Target, a STAS domain-containing protein from Pseudomonadota: MIYLDCSGVHFGSQLDEKHLFEWAMEISGVLRWEQDTLVVRTNLSQASLRDLLALFSRYQIPMAQLSQFRTSKNEDWFAAPKTYWYNRVFGKPAR

Starting nanobody (VHH): QVQLQESGGGLVQAGGSLRLSCTYSGQLSYGSVFGWFRQAPGKERETVATIVTFNGETQYADAVKGRFTISRDNAKDTVYLEMNSLKPEDTAVYYCASRRALSRSKEYDNWGQGTQVTVSS

Structure prediction before any mutation:
């Protein structure tokens, strides 16, 4: 299991909030919400990981914790430097 | 903004039961979290139980597991704490509180005034 901290989200409306919770549960491999934590299977398909990356990106959830999904099998696409998520997932914050 | 008011506190003998109520008003967020907290004299406030509005998930402090039950009646805008097998160490002021899930600090920002529960031996 991978436990993702989704705290710190700003919602613009009730519907905006509802859709975050519901969108997350539509991603294959997402198991449940536990208050502020999203519980996810360790092994996600490429489609599911792309969906999770988009969700975290759109709602500005800290993306560095998604680096946990990196494997030798997915490195070619997931950790490719040209991806829109590379710096937010794998980059180190400047001091 | 959510307003909260507790009721149902009182004096009860050890082994007894009590049900606390927390009536809420105002607009709830989709992902509201309600909690029951307690504070005994000279001690820090501690979490007793929580319930999440959108999926009904509950959590309990170890000290109350199997004895206390948190529930919500959406039709009555009320959150309950059913307390069974009460012990003198359960004596405290009990507070109802709420927060939005996924908030920055996870702090509860709406609080009731508290209701005293006293368990005599």

The site on the target takes in a helical stretch (Q14, E17, K18, F21, E22), a strand (W33, E34) and loop residues (C6 to V9, F11, Q35, D36). The nanobody, numbered straight along its chain, meets the helix with CDR1, the region from W33 to Q35 with CDR2, and the loops and nearby hydrophobic side chains with CDR3. Every structure and binding effect here is computed, and none is measured. Each design is compared with the parent sequence, meaning the best one up to that point, and substitutions are always in the nanobody.

L102V, in CDR3, is predicted to weaken binding sharply. The leucine nestles among target C6, V9, F11, L20, F21, W33 and D36, while its backbone hydrogen bonds with G8, V9 and D36. With valine, no reliable bound structure emerges. The shorter side chain probably leaves this largely hydrophobic pocket underfilled in the starting loop, and L102 stays.

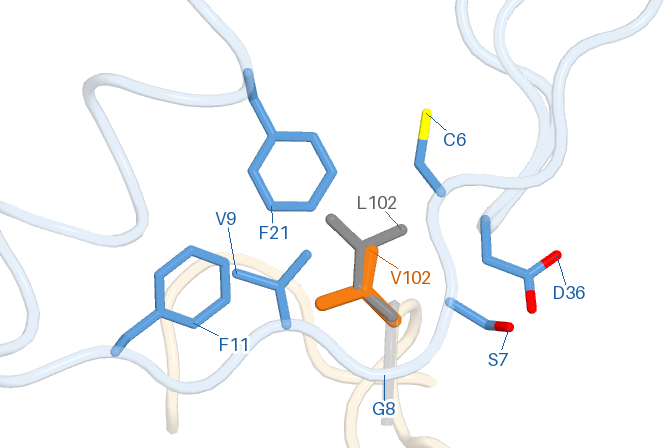
L102V, with the old side chain in gray, the new one in orange and target residues, including V9, F11 and F21, in blue. Dashes in these pictures mark polar contacts in a single prediction; the text goes by what most predictions agree on, which may be fewer bonds.

Y30K, in CDR1, is predicted to be very harmful. The tyrosine lies against E17, K18 and F21 of the target helix, and its backbone hydrogen bonds to Q14 and E17. The lysine design cannot be placed with confidence, plausibly because a thin, charged chain is a poor replacement for a broad ring.

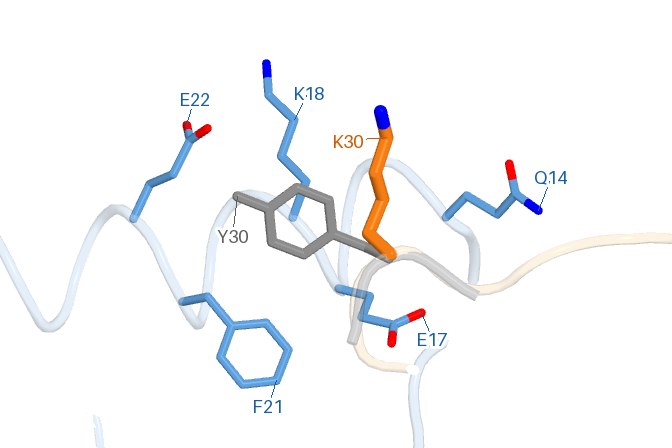
Y30K beside target Q14, E17, K18, F21 and E22.

Next door, S29T is predicted to be harmless, with no clear gain. Serine and threonine both only graze target Q14 and E17, so the extra methyl group has little to act on. The parent sequence is unchanged.

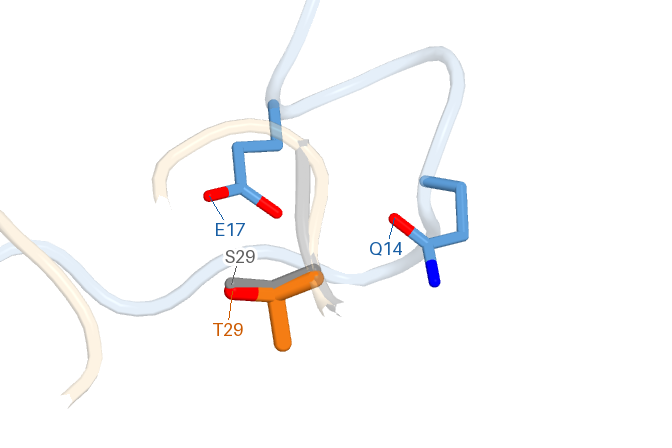
S29T with target Q14 and E17.

L102Q is predicted to weaken binding greatly, and it gives no dependable complex. Glutamine has the reach of leucine, but it would bring a polar amide among target V9, F11, L20 and F21, where it probably finds few hydrogen bond partners.

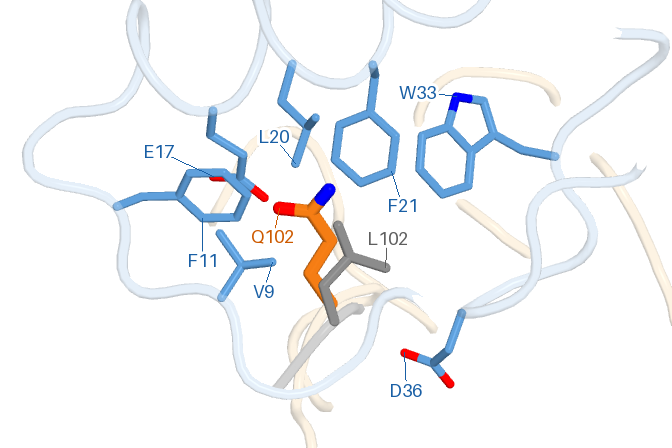
L102Q laid onto the parent's pose, among target V9, F11, L20, F21 and W33.

The combination Y30L/G31D/L102M is predicted to be severely harmful, leaving the binding mode uncertain. It removes the ring from the target helix, reshapes the pocket residue, and puts an acid at binder position 31, whose backbone was hydrogen bonded to the acidic target E17. Any of these could be responsible.

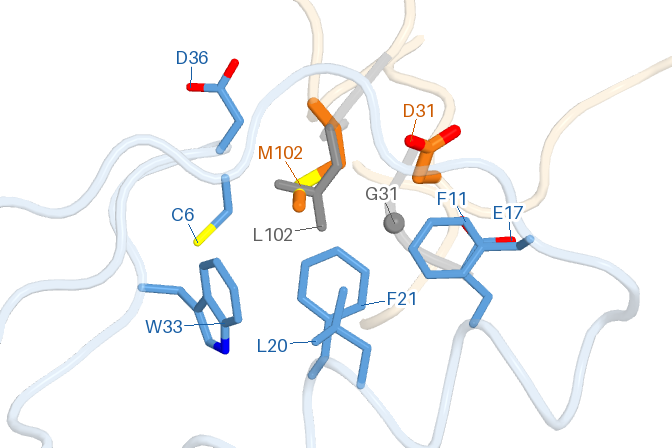
L102M and G31D near target F11, E17, F21 and W33.

N55R/Q59H/R104N is predicted to weaken binding, though less drastically. In CDR2, N55 only brushes target W33, whereas R55 rests on M25. Binder Q59 packs against target Q35 and hydrogen bonds to it, but H59 holds no lasting contact. Position 104 in CDR3 stays marginal to target G8. Elsewhere, binder Y30 and F54 pick up target E22 and binder V33 picks up Q35, while the CDR1 backbone lets go of Q14. The lost hydrogen bonds may outweigh the gains, and the design is dropped.

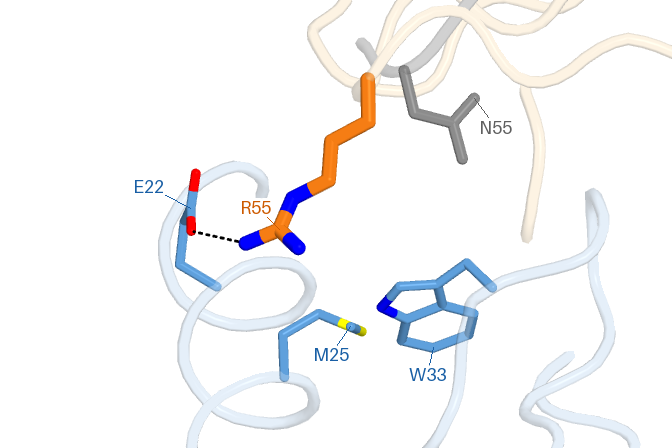
N55R with target E22, M25 and W33.

V33T/V52Q/K106T is predicted to be strongly harmful. In the parent sequence, binder V33 skims target Q35, V52 packs against it, and K106 lies on D36 and forms a salt bridge with D5. The design has no trustworthy pose. More polar surroundings for Q35 and the loss of a positive charge beside two aspartates are both reasonable suspects.

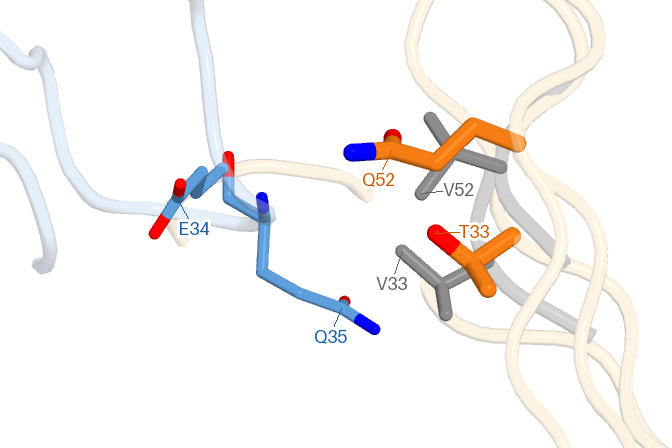
V52Q and V33T near target E34 and Q35.

Y30F is predicted to be harmless. Phenylalanine covers target E17, K18 and F21 as tyrosine does and retains the backbone hydrogen bond to E17, though not the one to Q14. This suggests that the ring matters much more than its hydroxyl. With nothing gained, Y30 stays.

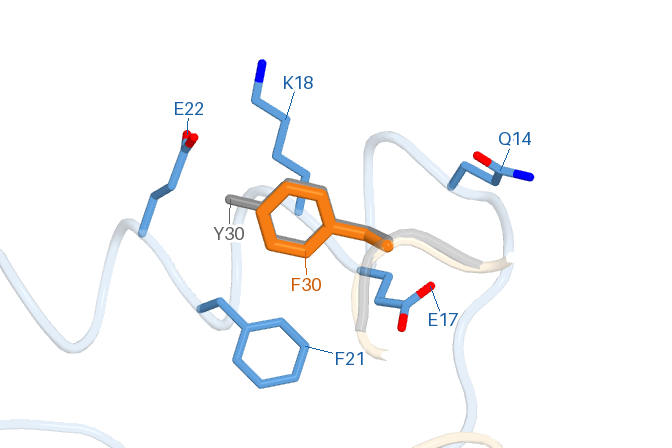
Y30F against target E17, K18 and F21.

For F54M/Q59L/R99Y, binding is predicted to weaken substantially, and no convincing complex forms. The substitutions remove the binder ring that sits on target F21 and W33, the side chains at 59 and 99 that hydrogen bond to Q35, and R99's salt bridge with D36. Their separate costs cannot be told apart.

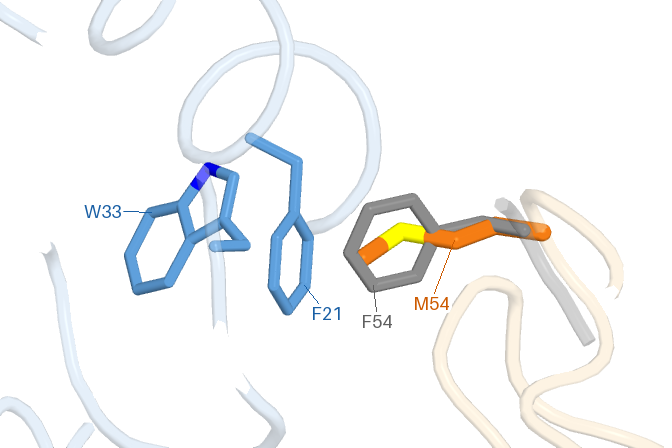
F54M beside target F21 and W33.

Y30E is predicted to be very harmful and yields no secure placement. Glutamate gives up the ring's packing and would put a negative charge near target E17 and E22. Since lysine also fares badly here, the missing ring is a likelier common cause than the sign of the charge.

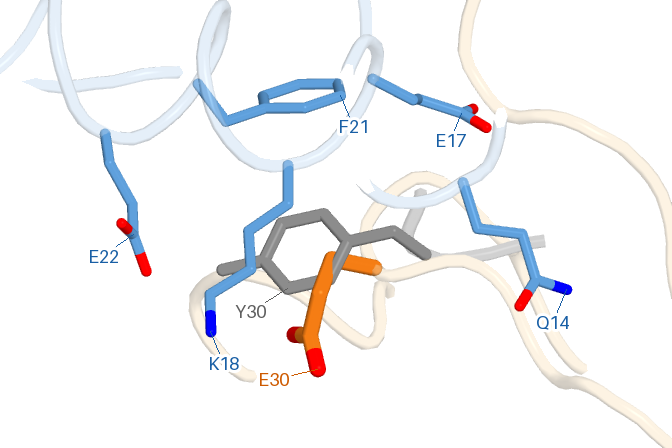
Y30E with target Q14, E17, K18, F21 and E22.

G31Y/T50D/R104Y is predicted to weaken binding heavily, again without a reliable pose. Binder G31 hydrogen bonds to target E17 through its backbone, and a bulky ring may not fit there. T50 hydrogen bonds to Q35, and aspartate would add an acid near the target's E34 and D36. R104 hardly reaches G8, making it a less obvious suspect, but no substitution is isolated.

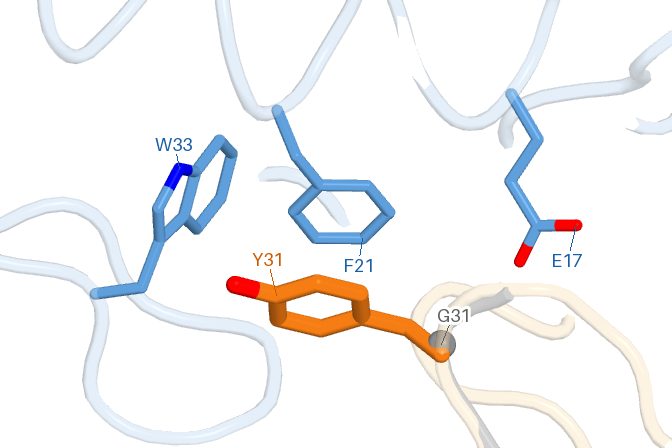
G31Y near target E17, F21 and W33.

E57R, in CDR2, is predicted to strengthen binding. The glutamate hydrogen bonds to the backbone of target Q35. Arginine instead lies along E34 and forms a salt bridge with it, and binder N55 gains a hydrogen bond to the W33 backbone. Replacing an acid beside E34 with a complementary charge apparently outweighs the approach to the target's positive R32. This design becomes the parent sequence.

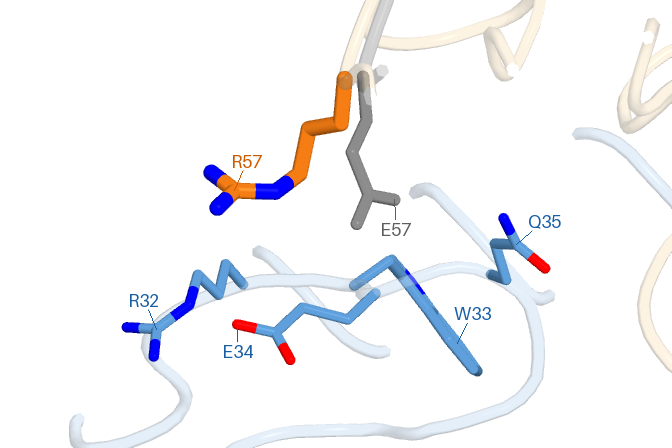
E57R with target R32, W33, E34 and Q35.

The neighboring T58L is predicted to be harmless but no help. Neither side chain makes sustained contact with the target, which fits the lack of an effect, and T58 is retained.

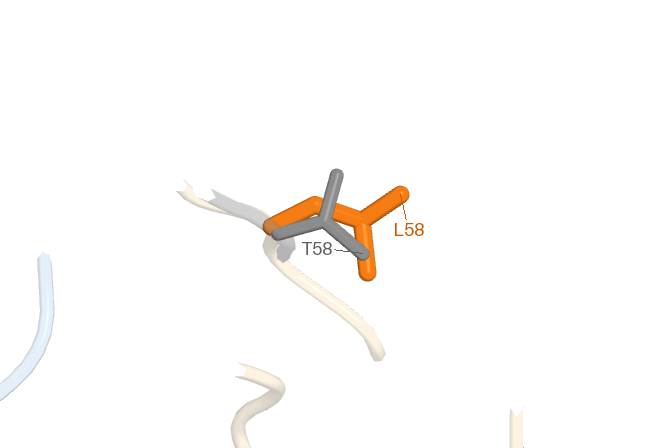
T58L, with no target residue close enough to be drawn.

R57Y/A101V/L102V is predicted to be helpful. Y57 trades the salt bridge for packing on target E34 and Q35, and the close approach of like charges at R32 disappears. Where binder A101 only grazed F21, Q35 and D36, V101 packs against them. V102 keeps much less than leucine had, namely packing on F11 and a backbone hydrogen bond with G8. Binder K106 gains a salt bridge to D36 as R99 loses its own, and the hydrogen bonds from binder Y30 to E17 and from R100 to the V9 backbone are lost.

Recall that L102V alone is predicted to be very harmful in the starting nanobody. Perhaps the larger residue at 101 compensates for the smaller one at 102, although position 57 differs too and the credit cannot be divided. All three substitutions pass into the parent sequence.

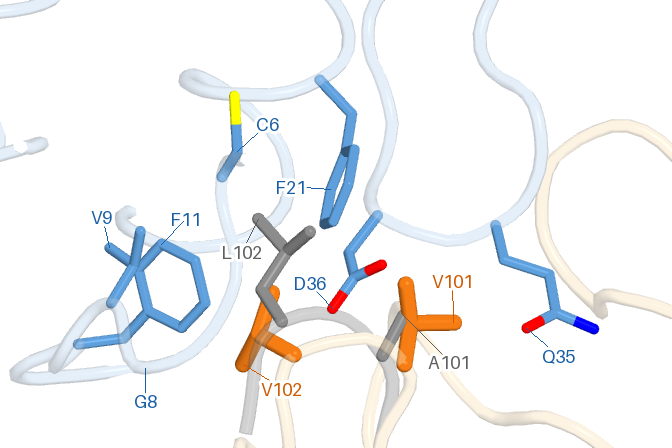
L102V and A101V with target G8, F11, F21, Q35 and D36.

Y30H is predicted to weaken binding sharply, with no confident structure for the complex. The tyrosine still lies across target E17, K18 and F21 in this parent. Histidine is aromatic but smaller and more polar, so the patch seems to need a ring as broad and hydrophobic as that of tyrosine or phenylalanine.

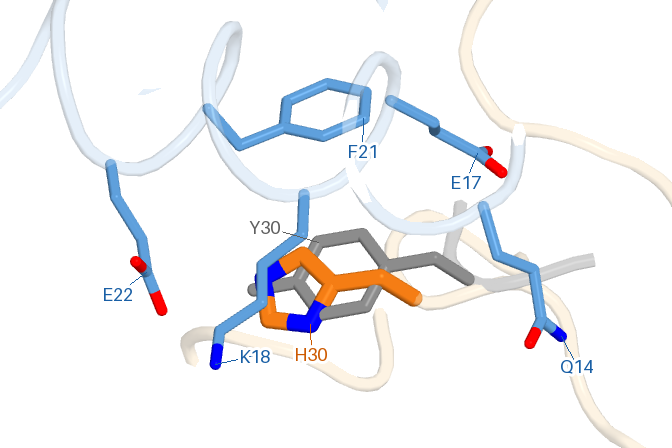
Y30H beside target E17, K18 and F21.

On the current parent sequence, S29T is predicted to strengthen binding. Position 29 still only skims target Q14 and E17, so its own contacts do not explain the gain. The differences lie elsewhere: binder V102 adds packing on S7, V9 and F21 while losing its backbone hydrogen bond with G8, and binder L28 loses its bond to Q14. A small shift in how the nanobody sits could be responsible. T29, which made no clear difference in the starting sequence, is carried forward.

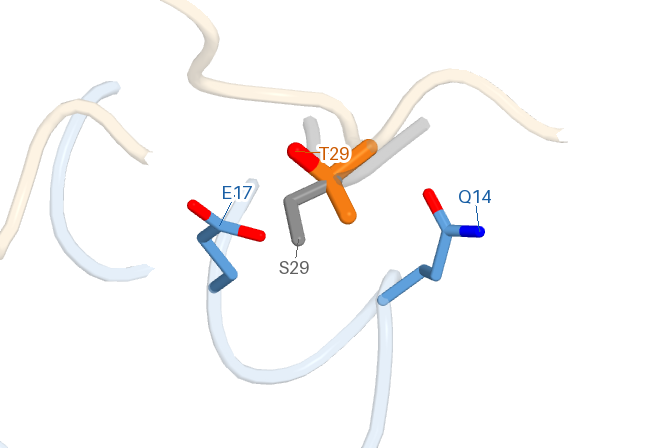
S29T next to target Q14 and E17.

Y30N/F54Y/Y57T is predicted to be severely harmful, and its pose is unresolved. It takes one ring off the target helix and another off E34 and Q35, and adds a hydroxyl to the ring touching F21 and W33. The other results at position 30 make asparagine a plausible cause, without clearing its companions.

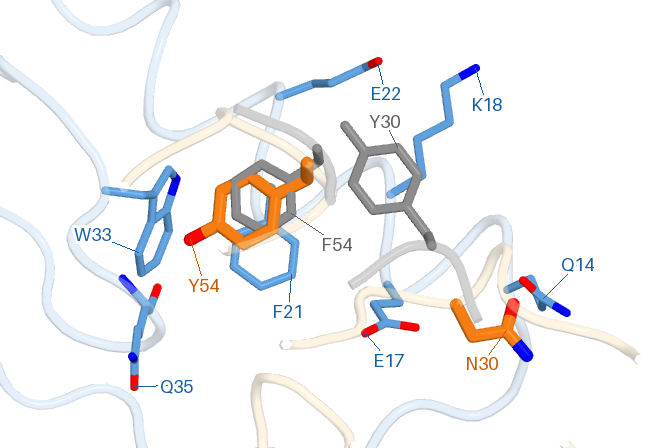
Y30N and F54Y laid onto the parent's pose, near target E17, K18, F21 and W33.

R104I is predicted to be harmless. Arginine now rests on target G8, and isoleucine touches both S7 and G8 without a clear benefit. The positive charge appears dispensable here, and the parent sequence keeps R104.

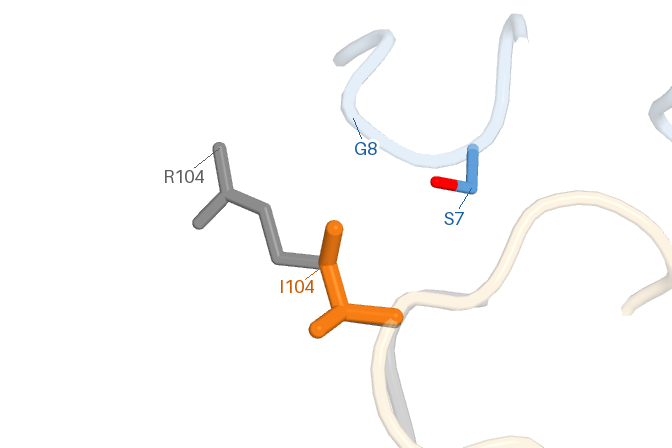
R104I with target S7 and G8.

The best design overall is S29T/E57Y/A101V/L102V. It is predicted to bind far better than the starting nanobody, with moderate confidence in the modelled interface.

Final nanobody: QVQLQESGGGLVQAGGSLRLSCTYSGQLTYGSVFGWFRQAPGKERETVATIVTFNGYTQYADAVKGRFTISRDNAKDTVYLEMNSLKPEDTAVYYCASRRVVSRSKEYDNWGQGTQVTVSS

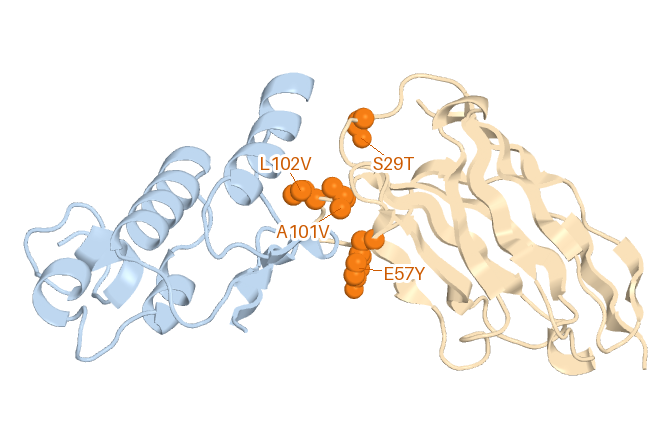
The final complex, with the target in pale blue, the nanobody in pale orange and the side chains that differ from the start as orange spheres.

For this target, the predictions favor hydrophobic packing around its F21, supported by polar contacts to Q35 and D36. The clearest preference is for tyrosine or phenylalanine at binder position 30, against target E17, K18 and F21. In CDR3, they favor aliphatic side chains facing target V9, F11 and F21, either A101 with L102 or, in the best design, V101 with V102. At binder position 57, arginine is preferred to glutamate beside target E34, and tyrosine serves there in the best combination. Threonine at 29 is favored only in the later background, while positions 58 and 104 tolerate the single substitutions tried.

The final model also relies on binder G31 at target E17, F54 on F21 and W33, N55 at the W33 backbone, V52, Q59 and R99 around Q35, and a positive K106 at D36. These are sensible to keep, though they were changed only in groups. The predictions argue against charged or small polar residues at 30, glutamine in the pocket at 102, and shortening L102 without accompanying changes.